User: This site poses a chemical problem. The target surface is built mostly from helices, and it mixes greasy and aromatic side chains with acids and other polar groups. A small binder has to cover the greasy part without burying charge badly or setting like charges against each other. The target is ESAT-6-like protein from Bacillota, and the starting binder is a 66-residue minibinder with two helices.
Target sequence: MARNIEVTPEMLTTAAASIESMAGDYKTQYETLYKETSSMASTWSGKDNQSYISQIEGFKDDLEKMYKLMGDYAEFLRTAAKAYQDTQDAVTTEAKNLLN
Starting binder sequence: DEKEIKKYMKKISKLISEAISLLEKIAEAVKNGSPDFFKYLKKFVKVYKKMMKYLKKLKDSIEKLQ

Predicted complex (target, then binder):
């Protein structure tokens, strides 16, 4: 009897592509943000300005880590899609063998 | 101005934490063959869109300090 699975290799691959696209748009957006921050460093004055710039730059690291995580999970989904496909192929082959 | 920038940074940090949790749940659903995969993917997209919104608001707030 065929398994009743709602998740398919195609759906996993489509999700991976979607996450990759989202990661690219996200990267573009935070890169634009940090061009603006660089522009503004010269207009801020005083000791508080330096602390503030340091916090904003540290925040960039968090944004970059999220970008890399999105890429890692997209790769995971593509690997999982292959594993799902290989399992389906194995089940199909086993069914054919039983008919013989 | 400064309060708004800190507010948006905090909101984005919270959304990043939510996004990471959802990615982990997506991965677990995939490993288990669970249709919850679709639920968590949909939630992840919603969190992503909020992150994008607050990134724009943060950018706009920083621009106003010029």
């Amino acid at each position: 009897m065929a398994r009743n699975i709602e998740v398919t290799p195609e759906m996993l691959t489509t999700a991976a592509a979607s996450i990759e696209s989202m990661a690219g748009d996200y990267k573009t957006q935070y890169e634009t943000l940090y061009k603006e921050t660089s522009s503004m460093a010269s207009t801020w004055s005083g000791k508080d300005n330096q602390s503030y710039i340091s916090q904003i730059e540290g925040f960039k690291d968090d944004l970059e880590k999220m970008y890399k995580l999105m890429g890692d999970y997209a790769e995971f989904l593509r690997t999982a899609a292959k594993a799902y496909q290989d399992t389906q192929d194995a089940v199909t082959t086993e069914a054919k063998n039983l008919l013989n | 101005d400064e309060k708004e920038i800190k507010k948006y940074m905090k909101k984005i940090s919270k959304l990043i934490s939510e996004a990471i949790s959802l990615l982990e749940k997506i991965a677990e659903a995939v490993k288990n063959g669970s249709p919850d995969f679709f639920k968590y993917l949909k939630k992840f997209v919603k969190v992503y869109k909020k992150m994008m919104k607050y990134l724009k608001k943060l950018k706009d707030s920083i621009e106003k300090l010029q």
What are we reasoning from?

Advisor: From models only: every structure and every verdict on binding here is computed, and none has been measured. The starting binder is the first baseline, and a mutant replaces it only if it is predicted to bind better.

User: Take P35L first, at the start of the binder's helix 2. Is this mutant a worse binder than the baseline?

Advisor: Yes, it is predicted to bind far worse, so the baseline stays. In the baseline, binder P35 makes only slight contact with target V7. With L35, the model no longer settles on a reliable placement for the binder, so there are no new contacts to interpret and the cause stays open.

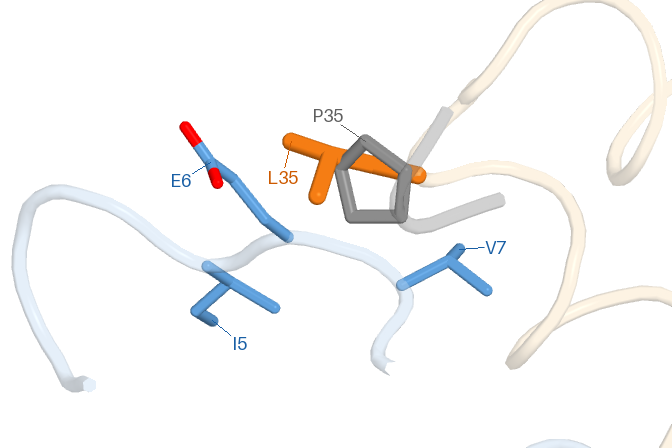
Close-up of P35L, with the old side chain in gray, the new one in orange and target residues I5, E6 and V7 in blue. In every panel, a dashed line is a polar contact in that particular model; only those that persist from model to model count as bonds in the text.

User: Next is a double mutant: V30M near the end of helix 1, and E63K near the end of helix 2. Tighter, looser, or same binding?

Advisor: Looser, and by a wide margin, according to the prediction. Binder V30 touches target L12, F76 and Y84, and its backbone hydrogen-bonds to Y84. M30 keeps L12 and F76 but loses both links to Y84. At the other site, E63 sits close to target E36, a clash of like charges, and K63 turns that into a salt bridge. The lost Y84 links may outweigh this gain, but the two replacements came together and can't be judged separately. The baseline is unchanged.

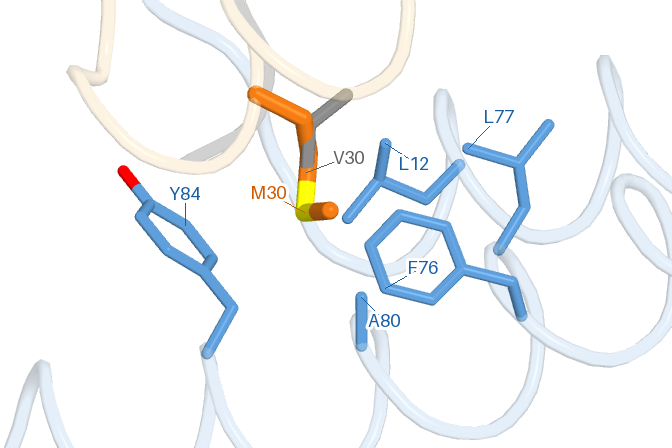
Close-up of V30M with target residues L12, F76, L77, A80 and Y84.

User: Now E63L alone. Is its effect on affinity positive, negative, or null?

Advisor: Positive, by prediction, and this mutant becomes the baseline. The acid beside target E36 gives way to a neutral leucine that only grazes E36 and M40. Nearby, binder K59 now forms a salt bridge with E36, and L65 gains contact with target Y52, though a few other contacts are lost. A likely reason is relief of the repulsion between two negative charges.

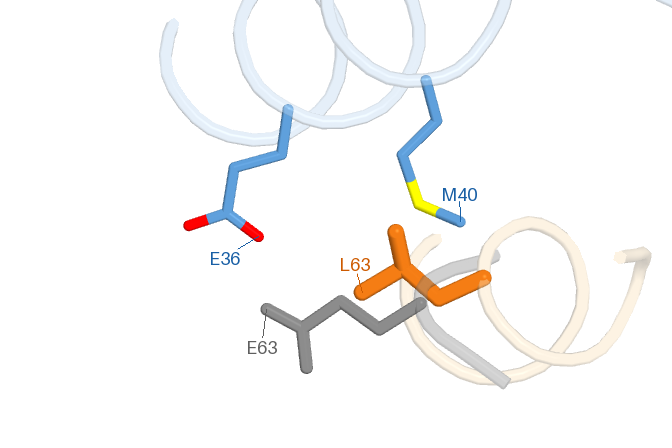
Close-up of E63L with target residues E36 and M40.

User: Should E24W, in helix 1, go into the affinity-maturation round?

Advisor: No; it is predicted to weaken binding, and the baseline stays. Binder E24 has only a slight contact with target Y73, and the much larger W24 has no more than that. Binder L23 picks up target L69 and F44 picks up M66, yet the mutant still ranks worse. The contacts don't explain why.

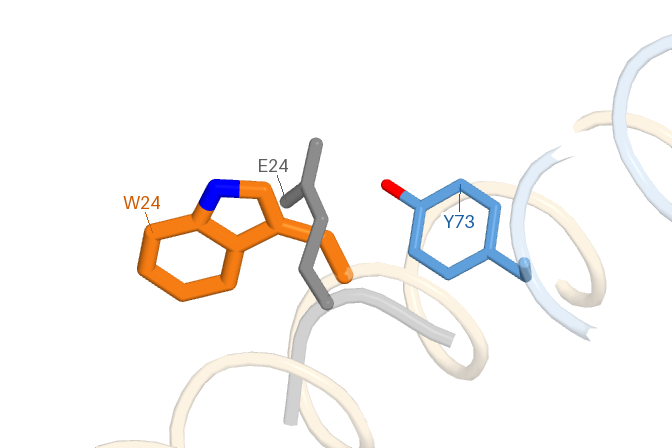
Close-up of E24W with target residue Y73.

User: And E24R, at the same position? Does it make the association less stable?

Advisor: Yes, much less stable in the prediction, so the baseline holds. R24 also meets target Y73 only in passing. Binder F44 gains M66, while E2, far along the same helix, loses its contact with target Y52. That one loss seems small beside so large a drop, so the cause remains unclear.

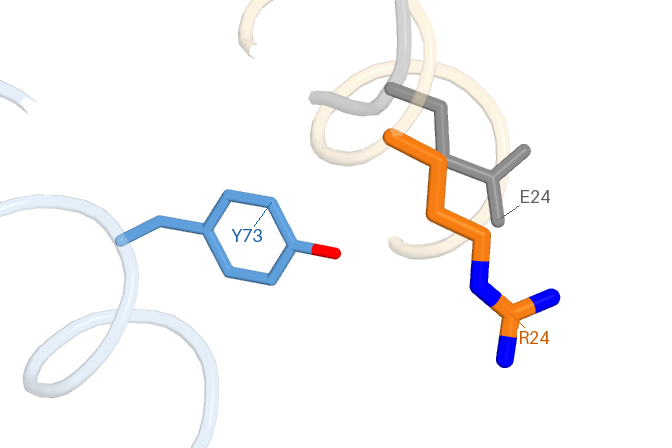
Close-up of E24R with target residue Y73.

User: K56P falls in the middle of helix 2. Is this mutant a worse binder than the baseline?

Advisor: Yes, it is predicted to bind worse, and the baseline is kept. Binder K56 and its replacement P56 both make only slight contact with target Q29, so the local contact hardly changes. Elsewhere, E2 and L65 both lose target Y52 and L55 loses L63, while I16 and L23 gain contacts. The probable reason is that proline fits poorly inside a helix, because it lacks the backbone NH that helical hydrogen bonding uses.

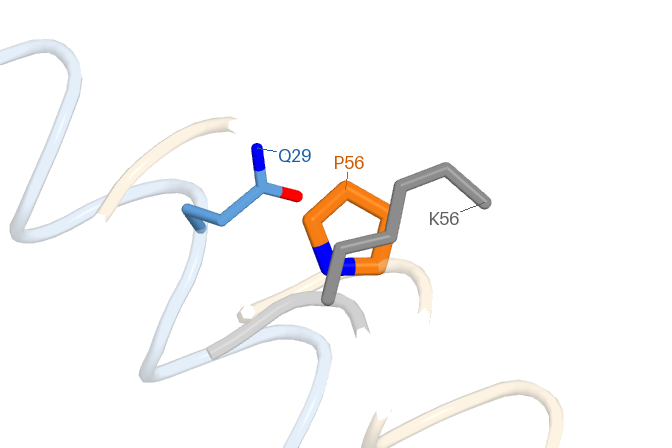
Close-up of K56P with target residue Q29.

User: What is the verdict on I26Y, in helix 1: tighter, looser, or same?

Advisor: Looser, and the predicted loss is large, so the baseline stands. Binder I26 only brushes target L77, whereas Y26 makes fuller contact with both I19 and L77. More contact at this position therefore comes with worse predicted binding. Tyrosine is bulkier and more polar than isoleucine, and may simply fit less well here, but the contact list doesn't show that directly.

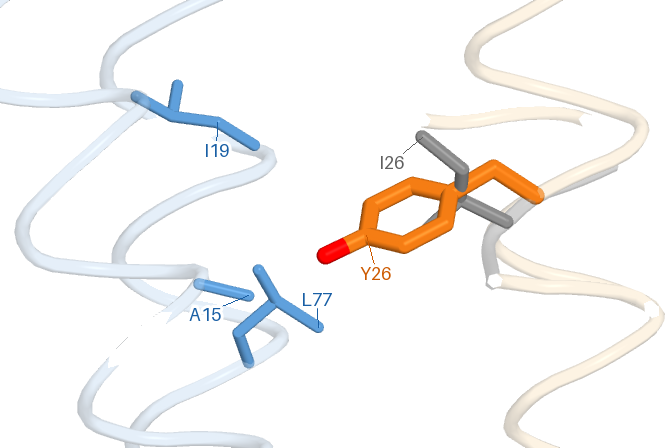
Close-up of I26Y with target residues A15, I19 and L77.

User: Consider I16Q in helix 1 together with P35L in helix 2. Is the effect on affinity positive, negative, or null?

Advisor: Positive, by prediction, and the double mutant becomes the baseline. Binder I16 rests against target M66. Q16 keeps that contact and adds a hydrogen bond to target Y26, a polar partner that isoleucine could not use. L35 now reaches target E6, where P35 had no lasting contact. P35L fared badly alone on the starting design, so its effect seems to depend on its surroundings, and the gain can't be divided between the two replacements.

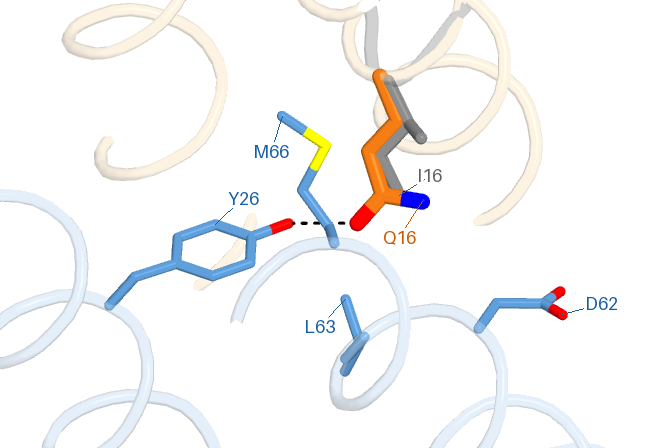
Close-up of I16Q with target residues Y26, D62, L63 and M66.

User: Should K31L, at the end of helix 1, go into the affinity-maturation round?

Advisor: It is optional; predicted binding is about the same, and the baseline is not replaced. Both K31 and L31 lie against target F76. The only other change is that binder I5 loses contact with target I56. Either side chain appears able to cover the aromatic ring, one with the carbon chain of a lysine and the other with a plain hydrocarbon.

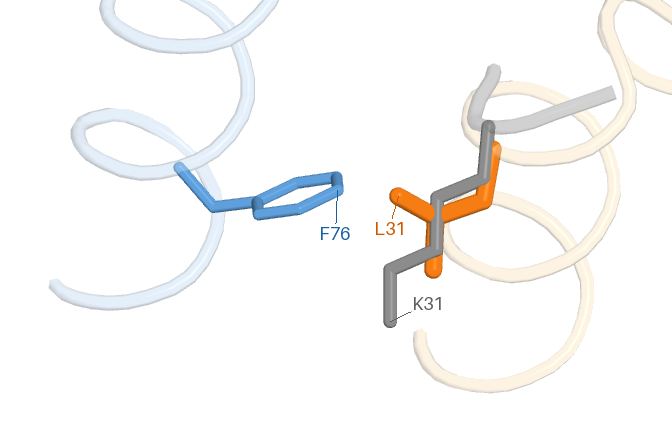
Close-up of K31L with target residue F76.

User: Now Q16S in helix 1 with F44L in helix 2. Does this pair make the association less stable?

Advisor: Yes, far less stable in the prediction, so the baseline remains. S16 loses the hydrogen bond to target Y26 and keeps only a light touch on M66. L44 still meets target M22 and gains I19, but loses M70. Binder Y48 also swaps its hydrogen bond to the backbone of target M22 for one to D25, and drops its contacts with Y26 and M70. Shorter side chains at both sites may leave this region poorly filled, though neither can be blamed alone.

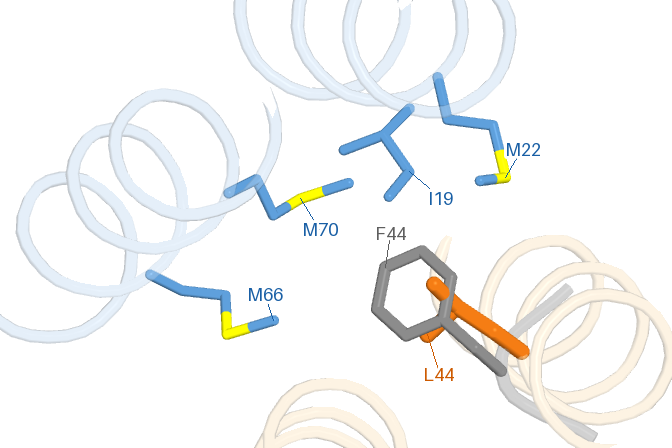
Close-up of F44L with target residues I19, M22, M66 and M70.

User: M9T is in the first half of helix 1. Is the mutant a worse binder than the baseline?

Advisor: Yes, predicted binding is worse, and the baseline stays. Binder M9 spans target I56 and F59, while T9 reaches only F59. Threonine is shorter and more polar than methionine, which probably suits this greasy pair less well.

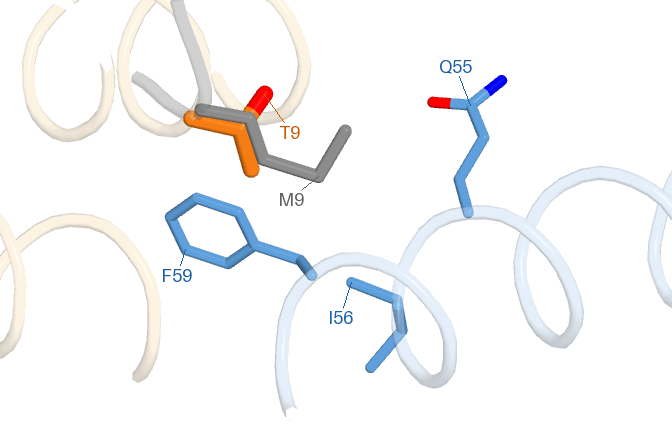
Close-up of M9T with target residues Q55, I56 and F59.

User: L65A is next to the binder's last residue. Tighter, looser, or same?

Advisor: Same, as far as the prediction can tell, so the baseline does not move. Binder L65 touches target W44 and Y52; A65 keeps W44 and gives up Y52. The lost contact seems to matter little at this end of the helix.

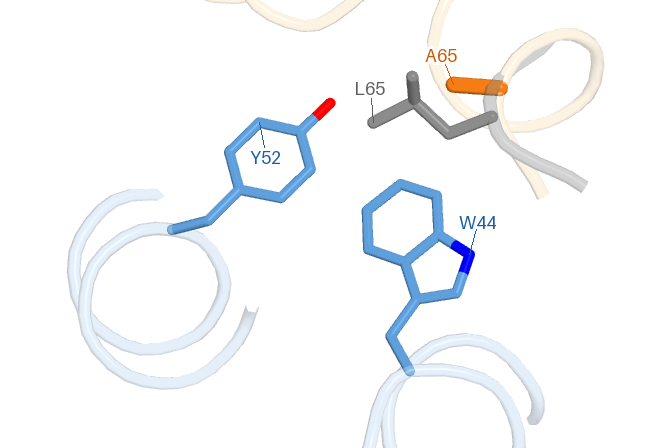
Close-up of L65A with target residues W44 and Y52.

User: I12L in helix 1 comes with K56R in helix 2. Positive, negative, or null for affinity?

Advisor: Null: the pair is predicted to bind about as well as the baseline, which is retained. I12 and L12 both cover target F59, as expected for two greasy side chains of the same size. R56 has a weaker contact with target Q29 than K56 had, while binder L55 gains target Y30.

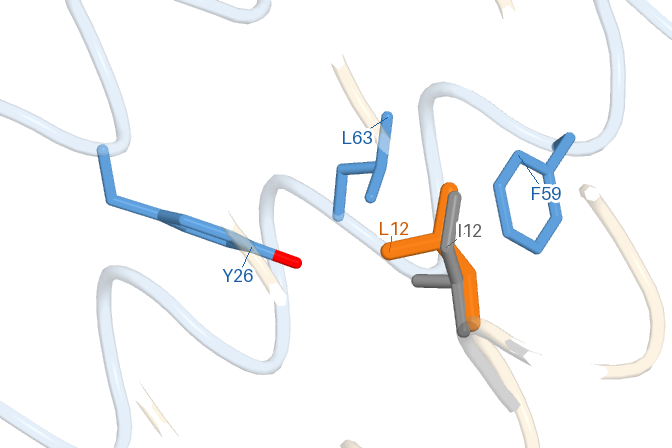
Close-up of I12L with target residues Y26, F59 and L63.

User: E2W and K6F both fall near the start of helix 1. Should this pair go into the affinity-maturation round?

Advisor: Yes; the pair is predicted to improve binding, and it becomes the baseline. Binder E2 touches only target Y52, but W2 reaches W44, N49, Y52 and I56. K6 has a slight contact with target Q55, and F6 meets both Y52 and Q55. Trading two charged side chains for aromatic ones plausibly suits a patch rich in aromatic and greasy residues. The two shares of the gain are not separated.

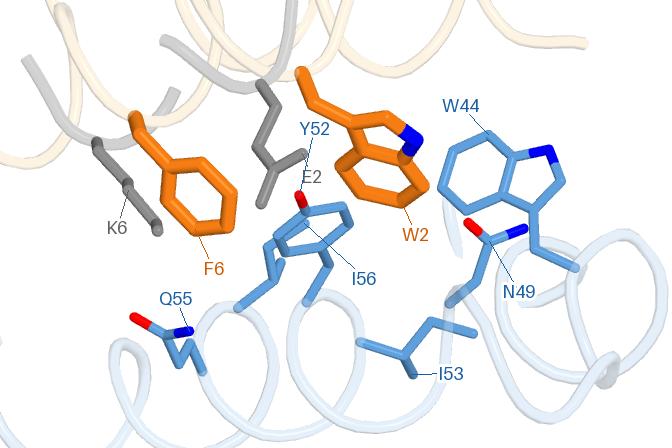
Close-up of E2W and K6F with target residues W44, N49, Y52, I53, Q55 and I56.

User: F38Q and L63H are both in helix 2. Do they make the association less stable?

Advisor: No, predicted stability is about the same, and the baseline stays. Q38 keeps only a trace of F38's contact with target M11, and H63 loses L63's contact with T37. The K59 salt bridge to target E36 disappears too. In partial exchange, binder L35 and F37 both gain M11. These gains may offset the losses.

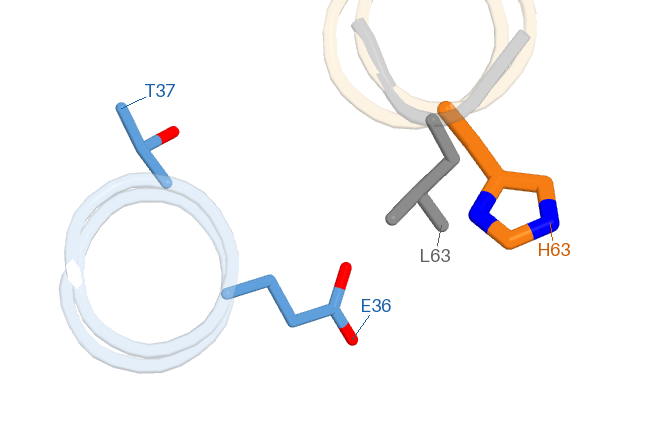
Close-up of L63H with target residues E36 and T37.

User: Then F6M in helix 1 with L41E in helix 2. Is this mutant a worse binder than the baseline?

Advisor: No, it is predicted to bind about the same, so the baseline is kept. F6 touches target Y52 and Q55; M6 keeps Y52 and exchanges Q55 for I56, while binder M9 picks up Q55. L41 lies against target I19, and E41 only skims A15. Methionine is also greasy, which may be why it can stand in for phenylalanine, though the pairing leaves some doubt.

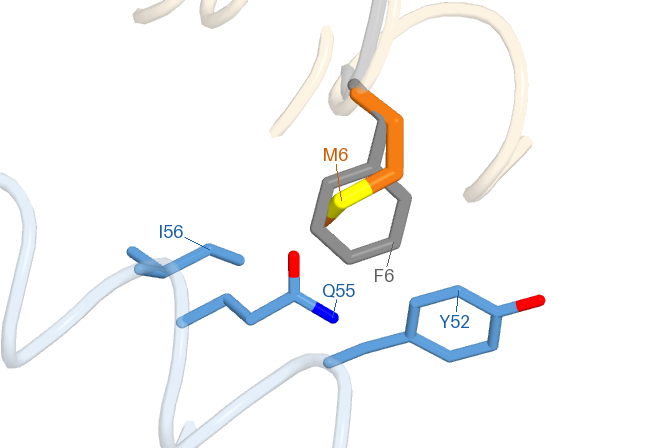
Close-up of F6M with target residues Y52, Q55 and I56.

User: With nothing further to test, which design is best overall?

Advisor: The baseline that came out of E2W and K6F. It carries E2W, K6F, I16Q, P35L and E63L, and is predicted to bind far better than the starting design.
Best design: DWKEIFKYMKKISKLQSEAISLLEKIAEAVKNGSLDFFKYLKKFVKVYKKMMKYLKKLKDSILKLQ

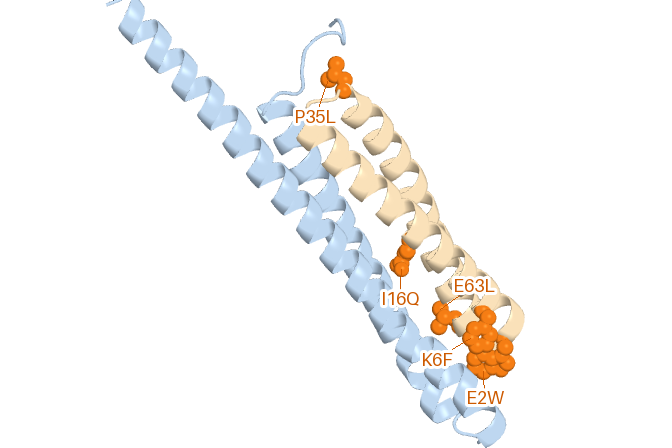
The whole final complex, with the target in pale blue, the binder in pale orange and the side chains that differ from the start as orange spheres.

User: So what does this target want from a binder?

Advisor: The predictions favor a greasy strip along helix 1. Large hydrophobic side chains at binder positions 2 and 6 suit the patch around target W44, Y52 and I56, although the supporting gain came from a pair. Position 9 favors methionine over threonine, so that both I56 and F59 are covered. Position 12 accepts isoleucine or leucine against F59.

A few polar links seem worth keeping within that strip. Glutamine at 16 can bond to target Y26 while still touching M66, though no variant tests it alone. V30 is best left in place: its backbone bonds to Y84, and the one mutant that changed it, alongside E63K, fell sharply.

On helix 2, F44 and Y48 cover target M22 and M70, and the modelled interface favors keeping that aromatic pair. M52, L55 and L58 also carry contacts but were never varied. Near target E36, avoid an acid at 63. Leucine is the better-supported choice, histidine looks tolerable, and lysine is unresolved because it was tried only with V30M.

Also avoid proline at 56, tyrosine at 26, and tryptophan or arginine at 24. Positions 31 and 65 look forgiving. Leucine at 35 is favored only in the later background, so it should be retested whenever its surroundings change.